# Substitutions in a minibinder against a Pseudomonas OmpR/PhoB-type domain

The target was an OmpR/PhoB-type domain-containing protein from Pseudomonas.

Target sequence: MNSAIDHSPSESFMFDRWRLQSDGTLMHAGRVVHVPPKELCVLRLLLGSAGLVVSKDQLLGAVWPGTDAAEESLTRCIYVLRKLLKEDRDFITTVYGQGYRFDCAVVGPAVRTELSNSI

Starting minibinder sequence: QDLFDDFEDYLKEIIDDAKSAEGLEKQYKSMVSFFIEEFKEYKKKYGSKSAENYKYIKKSFKKVRKKIKDKEMKKLLDKFKKKLLKALKSQ

Predicted starting complex, target first:
């Protein structure tokens, strides 16, 4: 199965002074920050569930579907994402033994709560 | 420095995932390979800054080692540190 984003990404996100555009472009202070493909997938999942713990199994299953990706593949993605975020690296919080949480207010058209039919 | 700025957190997460010395040993080969490739790309881009990188790596291992209670995991972490530093030095 090819990635779940074969079509144009449907979501954009704003958090602090960062913007992740629907086409996958990450912006900070008007400058483009390149995000590699696997890291981008992880970032989208975390932003879409901001404030909630996303389990390692959920991230592994979504980003490496149909493979036996080891947990260190995900840990490497998180390392790269934190490097890209620089002083804002703490937006990605490790919840040891469980997964990761995005700890910054996120504004976007699709938030995790949409899984429960919006009112 | 950018390459190793989050190395302490990386180590903590790998150790948390491992839960035991056996688990850590399974992961450290992949960790060494990953950082060797990152270091090669860093050297191509910025030249060698090996003293500063080694200092940061050693500091990260020291901080994480203090938090480990299991003596066998401490020993394995020490072996991993030696392997990583030796491999990076040979680059």
């Amino acid at each position: 199965m090819n990635s779940a984003i074969d079509h144009s990404p449907s979501e954009s996100f704003m958090f602090d002074r960062w913007r992740l555009q629907s086409d996958g472009t990450l912006m900070h202070a008007g400058r483009v920050v390149h995000v590699p493909p696997k890291e981008l997938c992880v970032l989208r999942l975390l932003l879409g569930s901001a404030g909630l713990v996303v389990s390692k199994d959920q991230l592994l299953g979504a980003v490496w579907p149909g493979t036996d990706a080891a947990e260190e593949s995900l840990t490497r993605c998180i390392y790269v994402l934190r490097k890209l975020l620089k002083e804002d690296r703490d937006f990605i919080t490790t919840v040891y033994g469980q997964g990761y949480r995005f700890d910054c207010a996120v504004v976007g058209p699709a938030v995790r709560t949409e899984l429960s039919n919006s009112i | 420095q950018d390459l190793f700025d989050d190395f302490e957190d990386y180590l903590k997460e790998i150790i948390d995932d491992a839960k035991s010395a056996e688990g850590l040993e399974k992961q450290y080969k992949s960790m060494v390979s990953f950082f060797i490739e990152e270091f090669k790309e860093y050297k191509k881009k910025y030249g060698s800054k090996s003293a500063e990188n080694y200092k940061y790596i050693k500091k990260s291992f020291k901080k994480v080692r203090k938090k480990i209670k299991d003596k066998e995991m401490k020993k394995l972490l020490d072996k991993f540190k030696k392997k990583l530093l030796k491999a990076l030095k040979s680059q």

All structures and binding effects described here were model predictions, and experiments might show otherwise.

## Binder helices 1 and 2

The first variant combined E13Q and D17N in binder helix 1 with F34Q in helix 2. The starting design, which served as the running best, could not be placed reliably on the target, so the old residues had no assignable partners. The variant ranked lower. Exchanging two carboxylates and an aromatic ring for neutral amides left the placement uncertain.

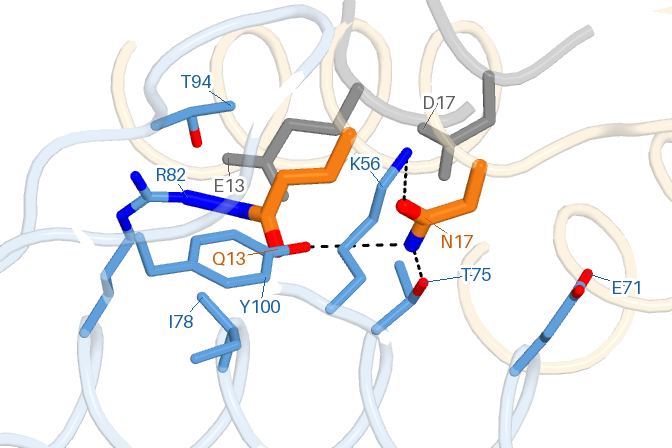
E13Q and D17N near target K56, E71, R82 and Y100, with old side chains in gray, new ones in orange and target residues in blue. Throughout, dashed lines are the polar contacts of just the one model drawn; only those that persist from model to model count as bonds in the text.

D17M and F35V replaced an acid in helix 1 and a ring in helix 2, both without known partners. Predicted binding was weaker. Neither aliphatic replacement acquired a dependable contact, and their effects could not be separated.

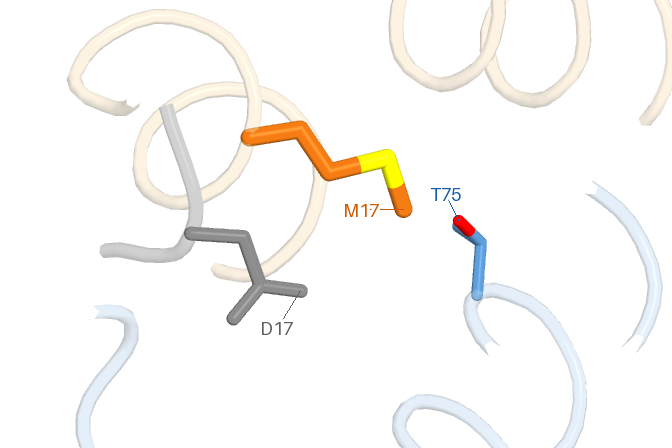
D17M with target T75.

In helix 2, K26R preserved a positive charge while S30A removed a hydroxyl, again at positions with unresolved contacts. The pair was predicted to impair binding, and the docking remained ambiguous.

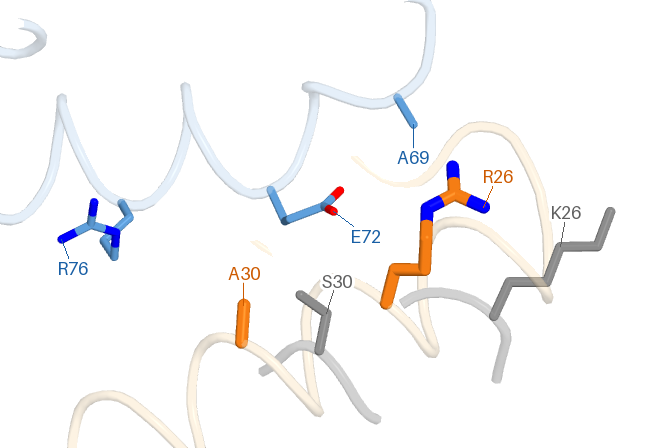
K26R and S30A near target A69, E72 and R76.

S30A was then made alone on the starting design. It too ranked lower, so this substitution was unfavorable without K26R. Alanine generally suits a helix, but it cannot supply serine's side-chain hydrogen bond; whether that mattered here was unclear.

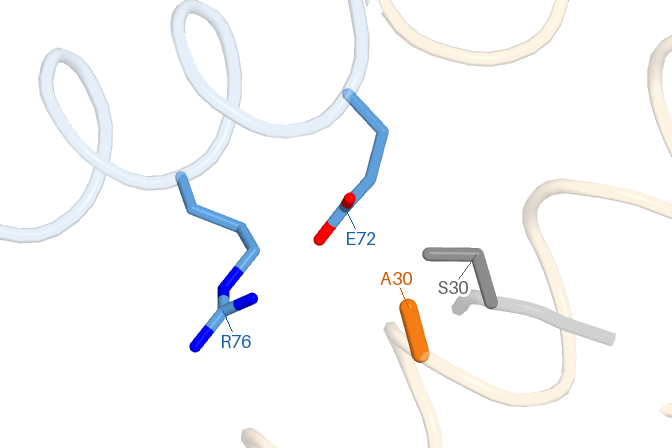
S30A beside target E72 and R76.

The next variant joined D5Y and E13D in helix 1 to F35Y in helix 2, none at a site with established contacts. The modelled interface deteriorated. The tyrosines and the shortened acid yielded no trustworthy arrangement from which to infer a cause.

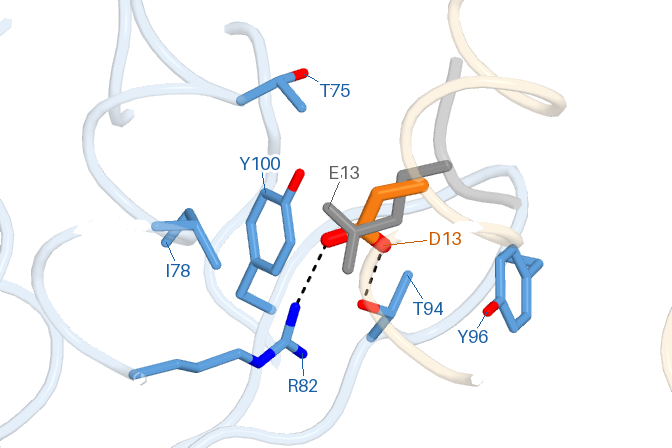
E13D among target R82, T94, Y96 and Y100.

Y10R put a cation in place of a helix 1 ring, and E38L put a hydrophobic group in place of a helix 2 acid. What the old residues touched was unknown. Predicted binding weakened, and the more positive binder still lacked a defined position.

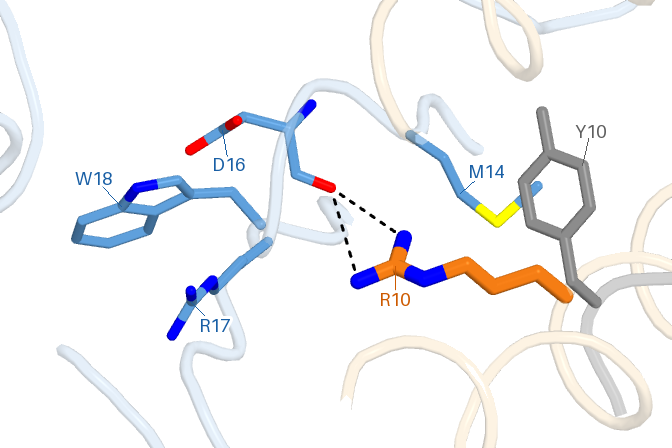
Y10R near target M14, D16, R17 and W18.

D6Q neutralized an aspartate of uncertain role near the beginning of helix 1. This variant ranked below the running best, with no reliable contacts to explain why.

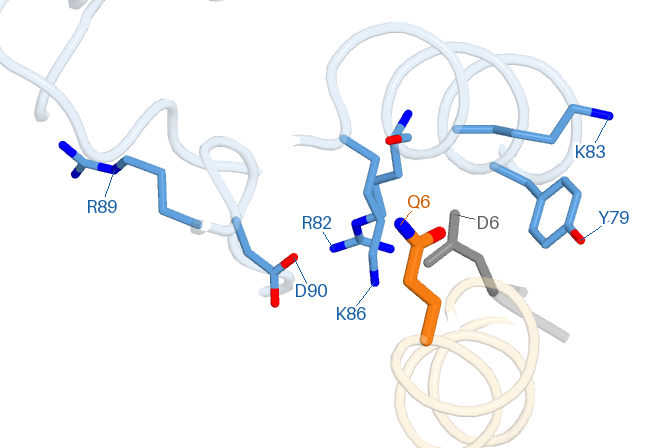
D6Q with target Y79, R82, K83 and R89.

Y10E and E13D altered neighboring turns of helix 1, whose partners were still undetermined. Together they were predicted to impair binding. An acid at position 10, like the earlier base, came with no settled binding mode.

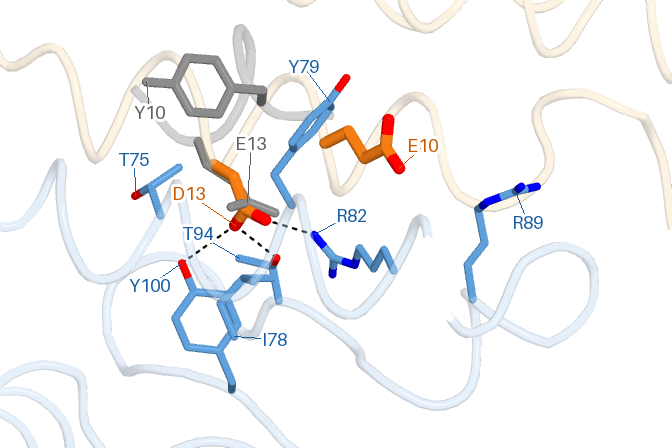
Y10E and E13D near target T75, Y79, R82 and Y100.

D17M was next examined without F35V, isolating the loss of this unplaced helix 1 carboxylate. The modelled interface deteriorated. Methionine and asparagine had both removed the charge in lower-ranking variants, which was consistent with a role for the acid but did not establish one.

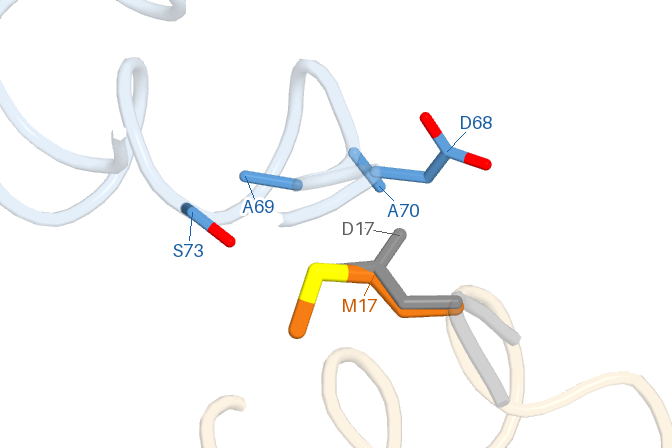
D17M near target D68, A69, A70 and S73.

Y10D and D16L removed a ring from helix 1 and effectively moved a negative charge along it; neither original residue had an identifiable partner. The variant ranked lower and could not be positioned with confidence. Every replacement of Y10 had fared poorly, although each had been accompanied by another substitution.

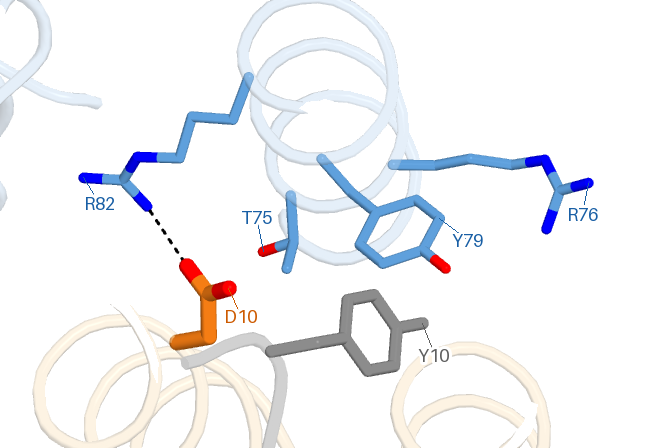
Y10D with target T75, R76, Y79 and R82.

## The binder's N-terminal region and helix 3

F4R introduced a charge into the N-terminal loop, while E13M removed one from helix 1. The old contacts were again undefined. Predicted binding was weaker than for the starting design, and the uncertain structure offered no explanation.

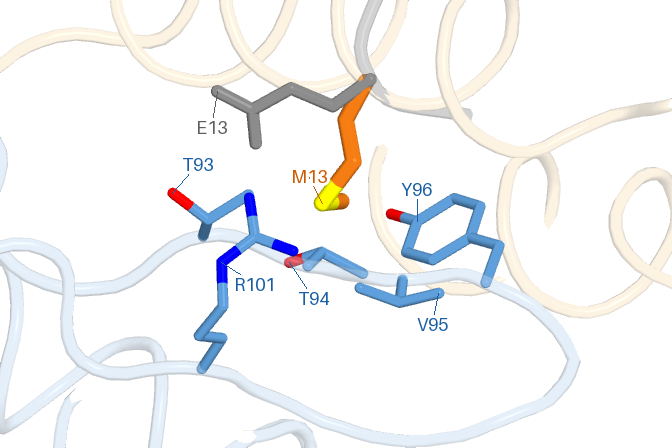
E13M near target T94, V95, Y96 and R101.

L3M, in the same loop, was paired with K67V in helix 3, two further positions without assigned partners. The modelled interface improved greatly, and the variant became the running best. The binder now had a defined position on the target, yet neither M3 nor V67 touched the target consistently. The benefit was therefore presumably indirect, perhaps arising from the binder's own packing, and could not be credited to either substitution alone.

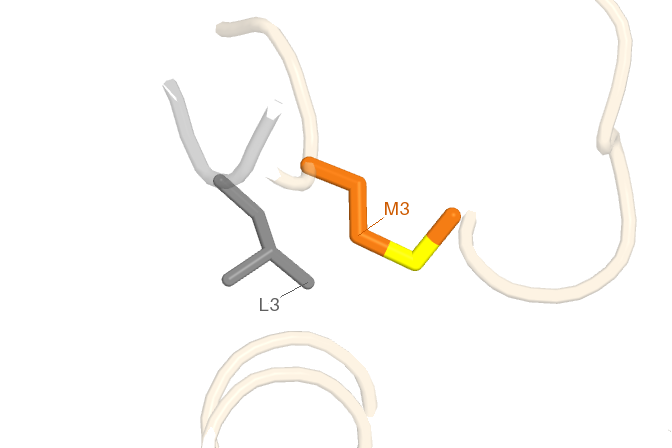
L3M, with no target residue near enough to be drawn.

## Contacts around target R82 and K83

On this background, E13D shortened a helix 1 side chain by one methylene. Binder E13 had formed a salt bridge with target R82, hydrogen bonded to T94 and Y100, and rested against T94, Y96 and Y100. The variant ranked lower. D13 retained R82 and T94 but lost both tyrosines, suggesting that the site needed glutamate's reach as well as its charge.

Other contacts shifted too. Binder Y10 lost its hydrogen bond to target E72, M31 lost its packing there, and D17 lost its packing against K56 while approaching the like-charged E71. A new hydrogen bond from binder S30 to target E72 and new packing of binder E38 against Y79 apparently did not compensate.

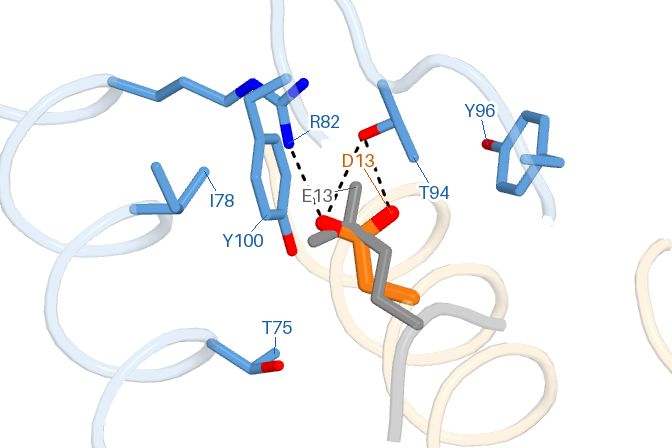
E13D with target R82, T94, Y96 and Y100.

A18S changed a binder loop residue that only grazed target E71, and E38P replaced a helix 2 glutamate that formed a salt bridge with target K83. Predicted binding was far weaker, and the binder no longer had a reliable placement. Proline lacks both the charge and the backbone amide hydrogen needed within a helix, which made E38P the likelier cause, although A18S was not tested separately.

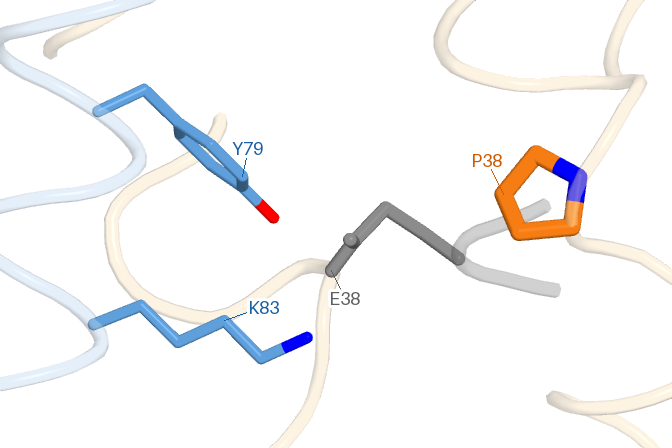
E38P beside target Y79 and K83.

The next variant combined D6P, E38D and K49N. In helix 1, binder D6 had lain against target Y79 and formed a salt bridge with R89; E38 had paired with K83, and the loop residue K49 had no persistent partner. The combination was predicted to improve binding and became the running best, retaining L3M and K67V.

P6 gave up the salt bridge but nestled against target Y79, R82 and K83. Proline is generally tolerated in the first turn of a helix, where its ring may have offered a compact packing surface. D38 kept the K83 salt bridge and added packing and a hydrogen bond with Y79, so a shorter acid seemed to fit here, unlike at position 13. N49 made no lasting contact. The individual contributions remained unresolved.

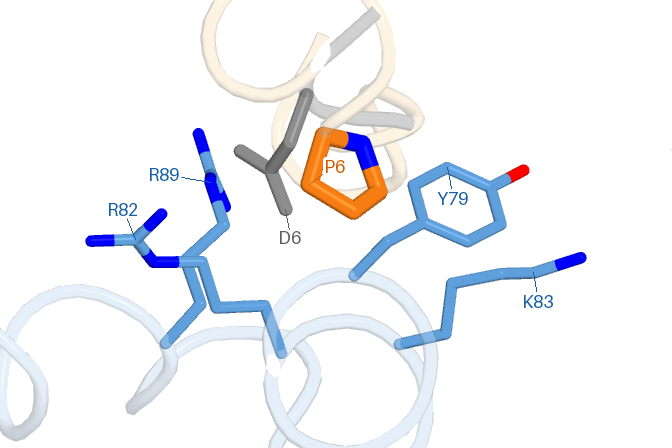
D6P near target Y79, R82, K83 and R89.

## The target surface near Y79 and E87

F35V reduced a helix 2 side chain whose ring had rested on target Y79. The modelled interface deteriorated sharply. V35 made no consistent target contact, while binder Y10 lost its hydrogen bond to target E72 and M31 lost its packing against that residue. Valine was probably too short to fill the site, and the disturbance appeared to spread across the interface.

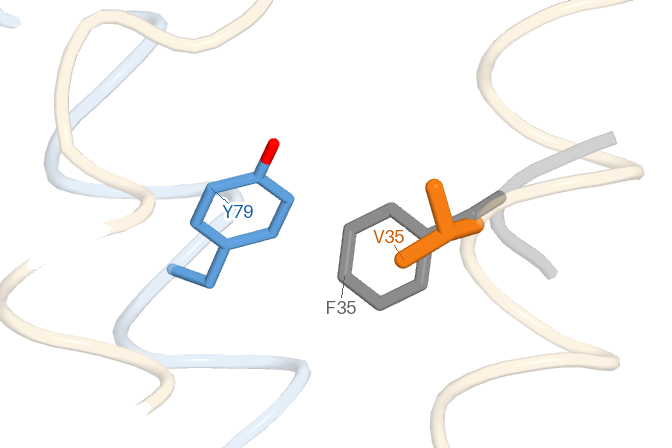
F35V beside target Y79.

D2E lengthened an acid in the binder's N-terminal loop, where D2 had sat close to the like-charged target E87. This variant ranked higher and was carried forward as the running best. E2 had no regular target partner, and binder D17 gained packing against target E71. Since the charge was unchanged, the longer side chain may simply have let the carboxylate move away from E87, easing repulsion.

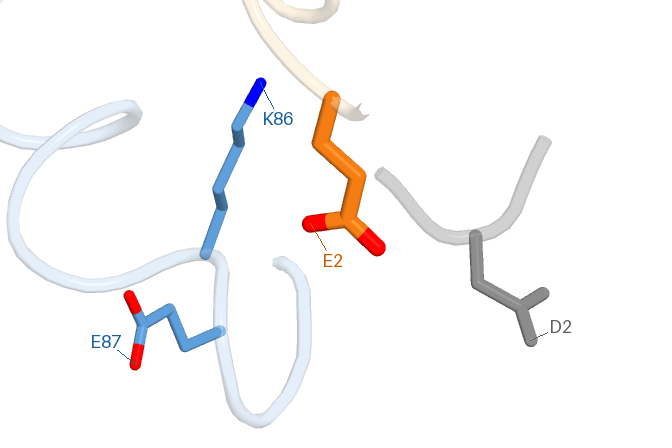
D2E near target K86 and E87.

K19S shortened a binder loop residue that had brushed target E71, while F35W enlarged the ring lying against target Y79. Predicted binding weakened greatly, and the complex lost its defined arrangement. Tryptophan may have been too bulky for a site that valine had underfilled, although a contribution from K19S could not be excluded.

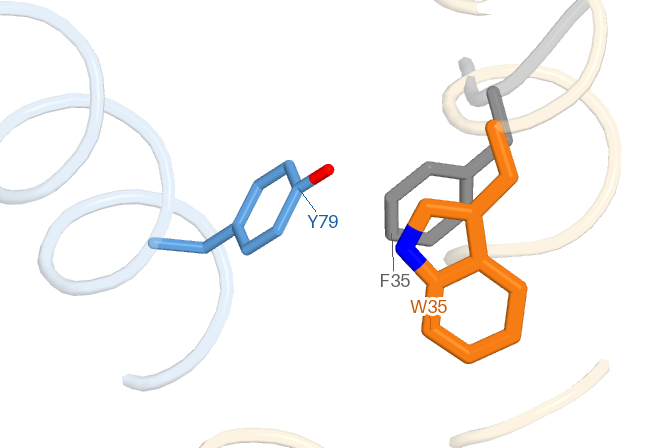
F35W beside target Y79.

## The binding surface as a whole

The best design overall carried D2E, L3M, D6P, E38D, K49N and K67V. It ranked far higher than the starting design and had a confidently predicted interface.

Final sequence: QEMFDPFEDYLKEIIDDAKSAEGLEKQYKSMVSFFIEDFKEYKKKYGSNSAENYKYIKKSFKKVRKVIKDKEMKKLLDKFKKKLLKALKSQ

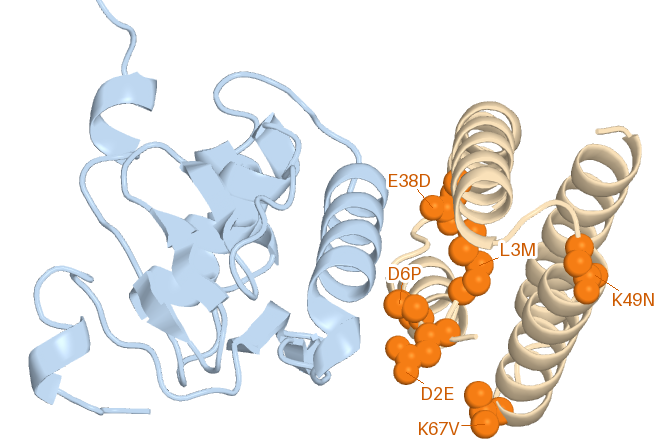
The final complex, with the target in pale blue, the binder in pale orange and side chains that differ from the start as orange spheres.

The predictions favored a binder that surrounded target Y79 with ring-shaped side chains: P6, F7 and Y10 from helix 1, and F34 and F35 from helix 2. Phenylalanine appeared to be the best-fitting size tried at position 35. Nearby, binder Y10 hydrogen bonded to target E72 and S30 to R76, while M31 lay against E72 and I14 against T75. Several of these roles were inferred from the modelled structure without isolated substitutions.

Around this core, the predictions favored acids facing the target's basic residues. Binder D9 and E13 paired with R82, D17 with K56, and D38 with K83. Position 13 appeared to need glutamate's length to reach target Y96 and Y100, whereas aspartate suited position 38.

The predictions argued against shortening E13, resizing F35, placing proline within helix 2, and holding an acid close to target E87. Like charges still lay close together at binder D9 and target D90, and at binder D17 and target E71. Positions outside the contact surface also deserved attention, since the large predicted gain came from a pair of residues with no persistent target contact.